Scientist: The target is a tail fiber assembly protein from Enterobacteriaceae: MKANKYVYSPTENAFYPVEMHDVYESAGSWPDDTVDVKDSVYAEFGAKTPPEGKQRVAGKNGRPVWVAAPAPDAEMLVAIAESERKRLMASTSERIEWLTAALEDGDISEAESAELEAQRAYRTALRRLDLTAPKIKWPEVPRSVA

The starting design is an 80-residue minibinder: SMSQAEEVAKLTNILLKLLGPVIVLIKHISEEDLQGVKDLVNKFFDYVEKFDEEGSLSDEEIQEMAEILIEIWDYINKYQ

Predicted structure:
């Protein structure tokens, strides 16, 4: 019989490697309610990111199950959107700087000049987004020309 | 009974097996928590270096190495 590599604690809603049992015992923190689980259970419920909109909880039988995750609160959603806007602003600003240098050097193509206009409009749209809106209307990312 | 060298090697082997899961979570971890994991790994290997240089560690230092492994697993669990 192949020995399982993990146990699950319903109370902690967490997996523990069997190889760390002695480490946890010496610290006095190995959970009292562990159950052996197949490696495939760990692979599905522990080793990978939860399915979109799901969270792991202990089921009635003490084994992990996926249930609907609670919706993020409005403050968390704004923080996520602020982080995304910051990333997009940095990317478009870097591209604009590159295209502006080509324009100043007299080395800009007609396609690059059109892209520069699009990138500037995109950056303005990003700055003006209402990140508190229920559905944020992210502007389409301009295509970068070769 | 297990020698101190065997115990340090056992704890180090466990750390090495945890690095795979750590690498996977890099794509999802906050910068603050990533720094926390890096600091724990560095502290663990500081104890390994001390053992190599001095030939021994205190019982408390070995216990701290074990507790570092628990903390790293806690980070892994947070993002699982």
């Amino acid at each position: 019989m192949k020995a399982n590599k993990y146990v699950y604690s319903p109370t902690e809603n967490a997996f523990y490697p069997v190889e760390m049992h002695d480490v946890y015992e010496s610290a006095g923190s190995w959970p009292d309610d562990t159950v052996d689980v197949k490696d495939s259970v760990y692979a599905e419920f522990g080793a990978k990111t939860p399915p979109e909109g799901k969270q792991r909880v202990a089921g009635k039988n003490g084994r992990p199950v996926w249930v609907a995750a609670p919706a993020p609160d409005a403050e968390m959603l704004v923080a996520i959107a602020e982080s995304e806007r910051k990333r997009l602003m940095a990317s478009t600003s870097e591209r604009i700087e590159w295209l502006t240098a080509a324009l100043e050097d007299g080395d800009i193509s007609e396609a690059e000049s059109a892209e520069l206009e699009a990138q500037r409009a995109y950056r303005t749209a990003l700055r003006r987004l209402d990140l508190t809106a229920p559905k944020i209307k992210w502007p389409e990312v301009p295509r970068s020309v070769a | 009974s297990m020698s101190q060298a065997e115990e340090v090697a056992k704890l180090t082997n466990i750390l090495l097996k945890l690095l795979g899961p750590v690498i996977v979570l890099i794509k999802h971890i906050s910068e603050e928590d990533l720094q926390g994991v890096k600091d724990l790994v560095n502290k663990f290997f500081d104890y390994v270096e001390k053992f190599d240089e001095e030939g021994s560690l205190s019982d408390e230092e070995i216990q701290e190495m074990a507790e570092i492994l628990i903390e790293i697993w806690d980070y892994i669990n947070k993002y699982q």

Where do they meet?

Colleague: At a patch of target strand and helix, lined by F15, Y16, P17, M20, V23 and Y24. From the binder's first helix, I14 and L18 rest on M20, while K10 and K17 form salt bridges with the target's D22 and E19. The third helix supplies I70, W73 and N77, followed by the terminal Q80. All structures and binding changes here are computed, not measured.

Scientist: What happens with F51Y and A66I together in the binder?

Colleague: F51, in the second helix, has no lasting target contact, and A66, in the third, grazes the target's V23. The pair gives a large predicted loss, with no reliable pose. An added hydroxyl or a branched side chain may disturb packing, but neither can be singled out.

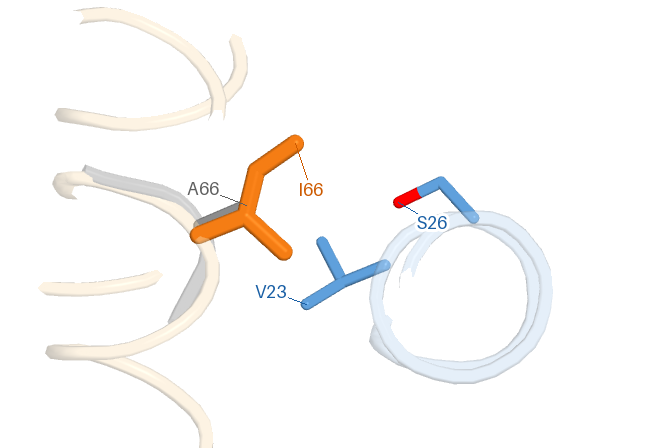
A66I near target V23 and S26, overlaid on the earlier design's pose, with the old side chain gray, the new one orange and target residues blue. Only one of the repeated predictions is pictured each time, with dashes for its possible hydrogen bonds; only those that persist from model to model count as bonds in the text.

Scientist: And A66Y with I70Y?

Colleague: The binder's I70 lies against the target's V23 and Y24, a helical turn from A66. This variant is predicted to impair binding severely, and it cannot be placed with confidence. Two aromatic rings may be too bulky here, so the starting design stays.

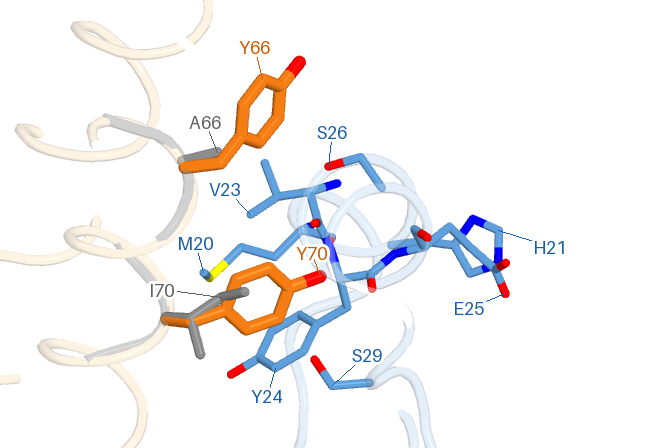
A66Y and I70Y, overlaid on the earlier pose, near target M20, V23, Y24 and S26.

Scientist: How about L11I with L69Y?

Colleague: Both leucines brush the target's V23, and L69 also skims M20. The modelled interaction gets much weaker, again without a trustworthy pose. These leucines may help the binder's helices fit together, which branching or a ring could upset.

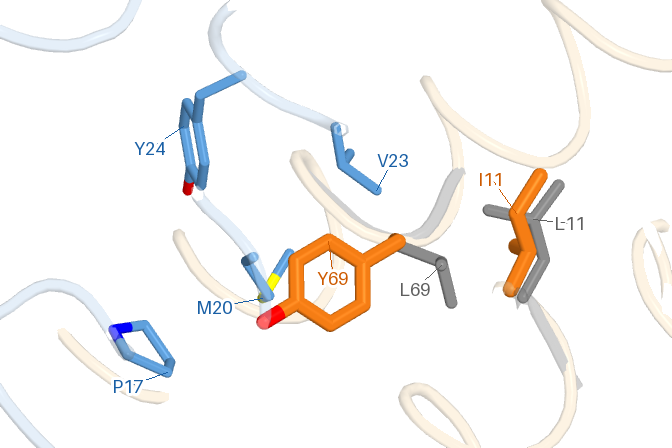
L11I and L69Y, overlaid on the earlier pose, near target P17, M20, V23 and Y24.

Scientist: What does K17R do?

Colleague: The binder's K17 leans on the target's E19 and pairs with its charge. The mutation is predicted to be beneficial, making this the best design so far. R17 keeps the salt bridge, and the binder's I14 now touches E19 too. Arginine's broad guanidinium group may engage the carboxylate more favorably.

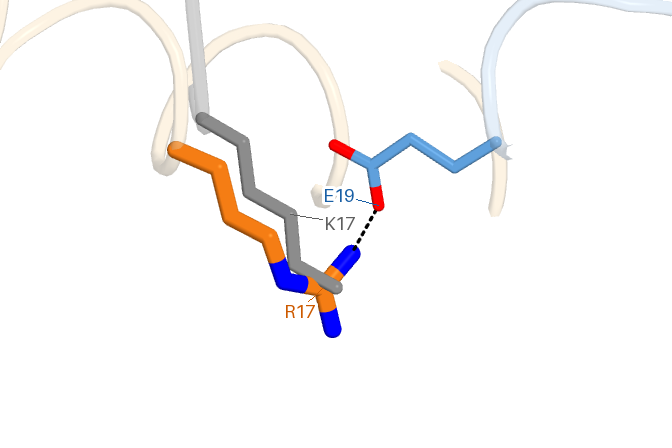
K17R beside target E19.

Scientist: Then R17H together with A66K?

Colleague: That replaces the arginine paired with E19 and the alanine at the edge of V23. There is a predicted gain, and both mutations carry forward. H17 hydrogen-bonds to the target's E19 and packs against it, while K66 lies along V23 and hydrogen-bonds to the target's S26. Lysine's flexible chain may suit this spot, offering carbon to valine and an amine to serine, though the credit cannot be divided.

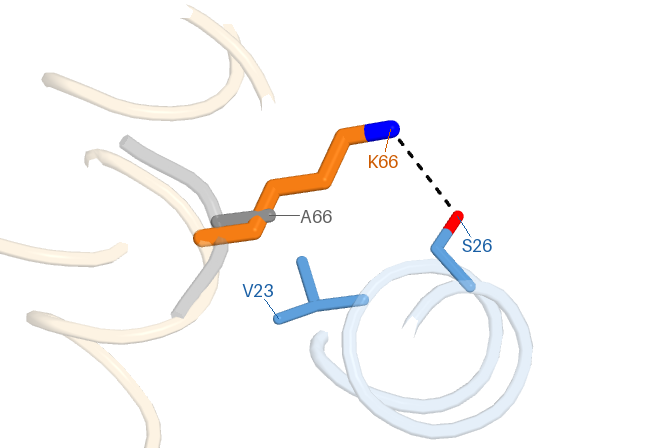
A66K beside target V23 and S26.

Scientist: What about N77Q?

Colleague: The binder's N77 began with a hydrogen bond to the target's F15 backbone, but in the best design so far it only grazes A14 and F15. Glutamine is predicted to improve binding and is kept. Q77 restores that bond, probably because the extra methylene brings its amide within reach, although the binder's Q80 stops packing against Y42.

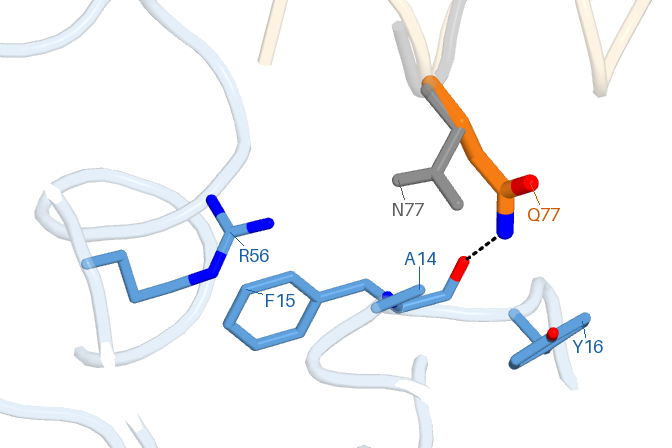
N77Q with target A14, F15, Y16 and R56.

Scientist: Suppose D74G is combined with Q80E.

Colleague: D74 just brushes the target's Y24. Q80 rests on G46 and hydrogen-bonds to Y42 and the G46 backbone, while its own backbone bonds to R56. The predicted loss is large. G74 has no stable contact, and E80 retains only the packing on G46. The first helix also loses contacts it has picked up, L25 with the target's K48 and H28 with T49. Glutamate lacks glutamine's hydrogen-bond donor, and glycine may loosen the helix, so either could be responsible.

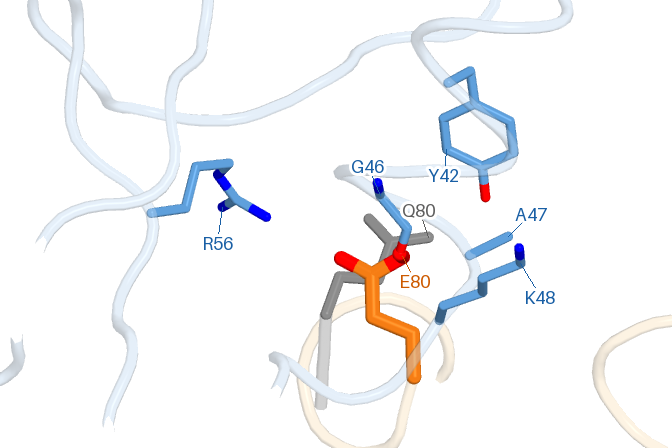
Q80E with target Y42, G46, K48 and R56.

Scientist: Does K27E change anything?

Colleague: K27, in the binder's first helix, makes no sustained target contact. Reversing its charge is predicted to be neutral. E27 makes none either, which probably explains it, and the lysine stays.

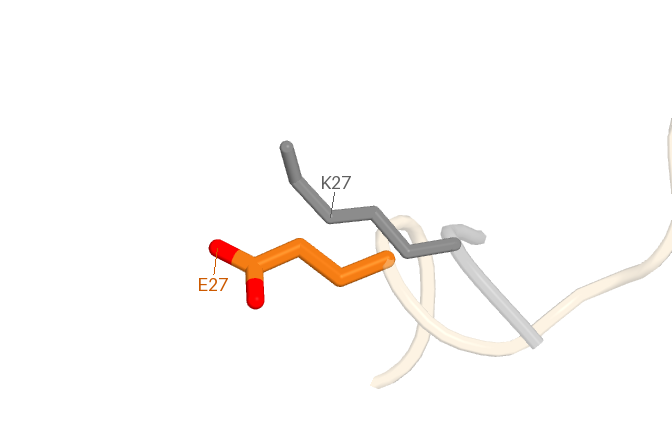
K27E, with no target residue close enough to draw.

Scientist: And E7V?

Colleague: E7 sits early in that helix, also off the interface. The modelled interaction is about as strong as before. V7 likewise leaves the target alone, so the lost charge seems unimportant, and the mutation is not adopted.

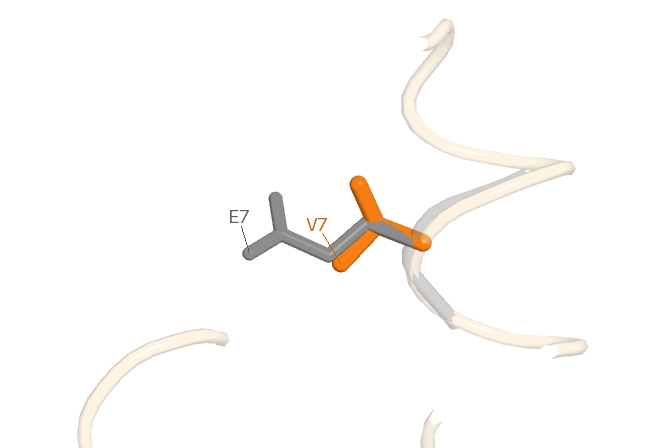
E7V, with no target residue near enough to show.

Scientist: What about I23G?

Colleague: The binder's I23 is another first-helix residue with no regular target partner. This mutation is predicted to be deleterious. G23 has no partner either, so the contacts don't explain it. Glycine may destabilize the helix or remove packing within the binder.

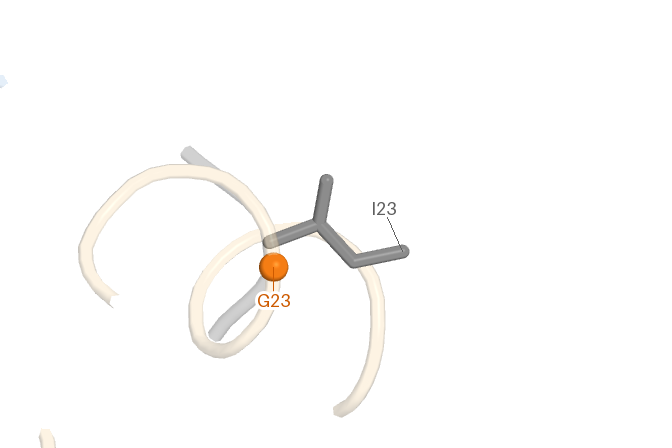
I23G, with no target residue in drawing range.

Scientist: How does E64D with D74K fare?

Colleague: Both lie in the third helix, where E64 is off the interface and D74 skims the target's Y24. The modelled interaction gets weaker. Neither new residue holds a target contact, and the binder's L25 and W73 lose their packing on K48 and Y16, respectively. Aspartate's poorer helix propensity or the charge reversal might shift the helix. Both variants replacing D74 lose ground, but each carries a second mutation.

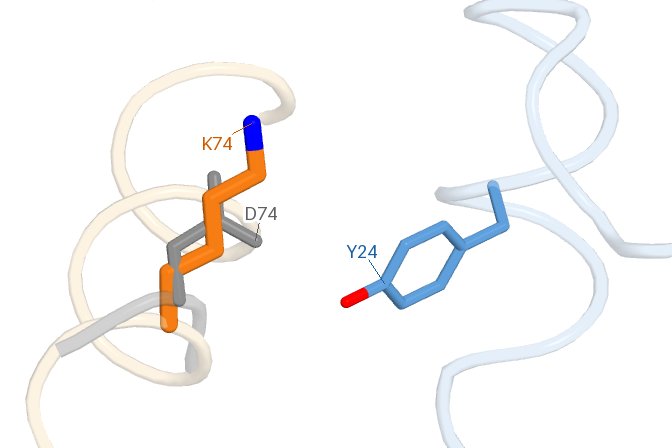
D74K near target Y24.

Scientist: What if the only mutation is I70V?

Colleague: That takes one carbon from the isoleucine resting on the target's V23 and Y24. It is predicted to impair binding. V70 still touches both, and the binder's W73 and Q77 gain packing on Y24 and Y16, but L25 leaves K48. The smaller side chain may fill the space less well and let the binder settle differently.

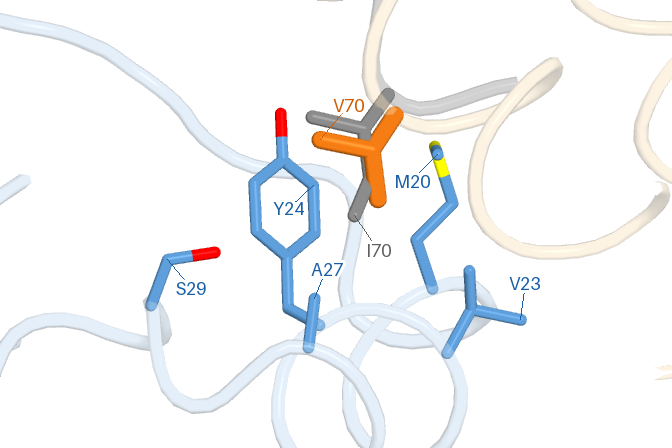
I70V with target M20, V23 and Y24.

Scientist: And I70T?

Colleague: Starting from the same isoleucine against V23 and Y24, threonine brings a large predicted loss. T70 keeps both contacts, and its backbone hydrogen-bonds to the target's Y24. The binder's D74 also bonds to Y24, and W73 packs against it, but L25 and H28 come away from K48 and T49. Threonine is about valine's size, so its greater cost suggests that a hydroxyl suits this hydrophobic spot poorly, despite the added hydrogen bonds.

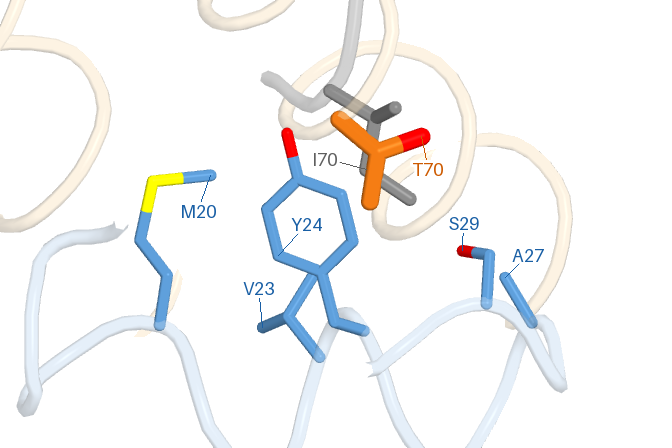
I70T with target M20, V23 and Y24.

Scientist: What happens with W73I?

Colleague: The binder's W73 spreads over the target's Y6, F15, Y16, P17 and M20, and hydrogen-bonds to the F15 backbone. The mutation is predicted to be strongly deleterious. I73 reaches only P17, M20 and Y24. The binder's L69 gains contact with M20, but L18 loses it, L25 leaves K48, and Q80 loses its bond to Y42. Isoleucine has neither the indole's flat surface nor its NH, and both probably help seat the binder.

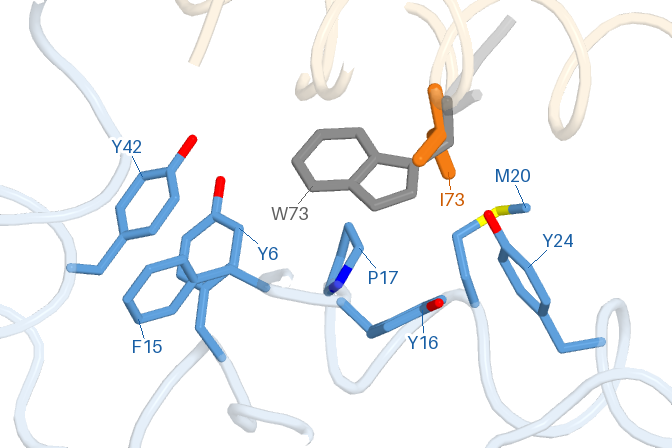
W73I with target Y6, F15, Y16, P17, M20 and Y24.

Scientist: How about E67Y?

Colleague: E67, in the third helix, lightly touches the target's A27. Predicted binding is essentially unchanged. Y67 does pack against A27, but a small contact at the rim apparently adds little, so glutamate remains.

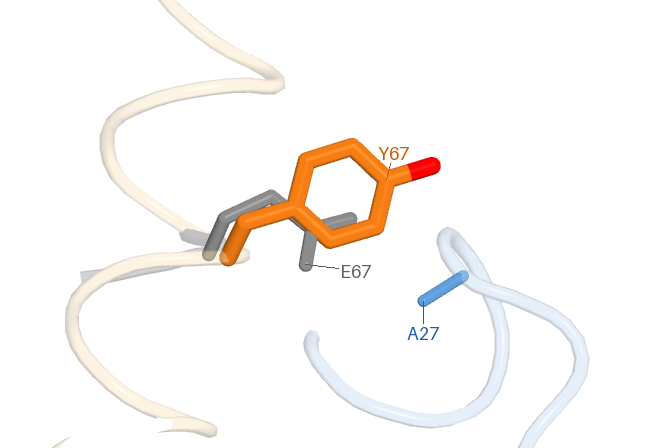
E67Y beside target A27.

Scientist: And K10E?

Colleague: The binder's K10 forms the salt bridge with the target's D22. The charge swap is predicted to be neutral and is not carried forward. E10 has no steady target contact, suggesting that the bridge is worth little, perhaps because water competes for both charges.

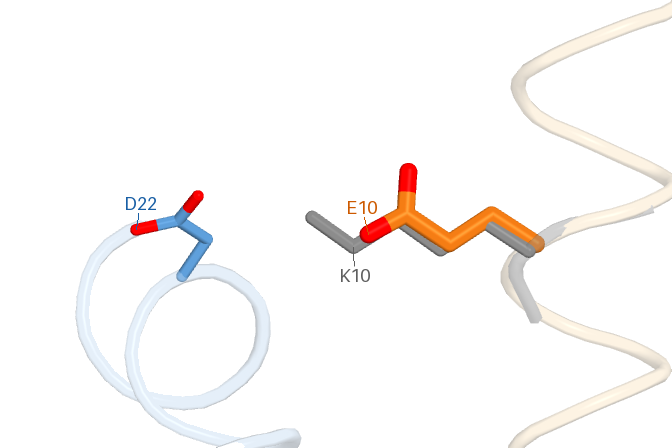
K10E near target D22.

Scientist: Which design comes out best overall?

Colleague: The one carrying K17H, A66K and N77Q, with a confidently modelled interface and a large predicted gain over the start. Its K66 still lies on the target's V23, though the bond to S26 does not persist. Its sequence is: SMSQAEEVAKLTNILLHLLGPVIVLIKHISEEDLQGVKDLVNKFFDYVEKFDEEGSLSDEEIQEMKEILIEIWDYIQKYQ

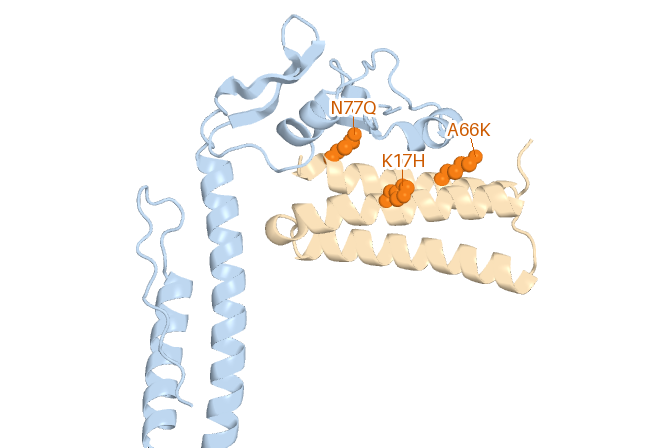
The final complex, with the target pale blue, the binder pale orange and side chains that differ from the start as orange spheres.

Scientist: So what does this target want from a binder?

Colleague: The predictions favor a hydrophobic center, with tryptophan at binder position 73 covering the target's F15 to P17 stretch, isoleucine at 70 against V23 and Y24, and I14 and L18 on M20. Around it, they favor glutamine at 77 to reach the F15 backbone, and a hydrogen-bonding partner for E19 at 17, best as histidine combined with lysine at 66. Q80 near the target's Y42 and G46 looks worth keeping, though it was never changed alone. So do the binder's L25 and H28, whose contacts with K48 and T49 fade in several variants with weaker predicted binding.

Positions 7, 10, 27 and 67 tolerate the mutations tried. The predictions argue against smaller or polar residues at 70, an aliphatic replacement at 73, and glycine at 23. Tyrosines crowded around 66, 69 and 70 also look risky, although that evidence comes only from paired mutations.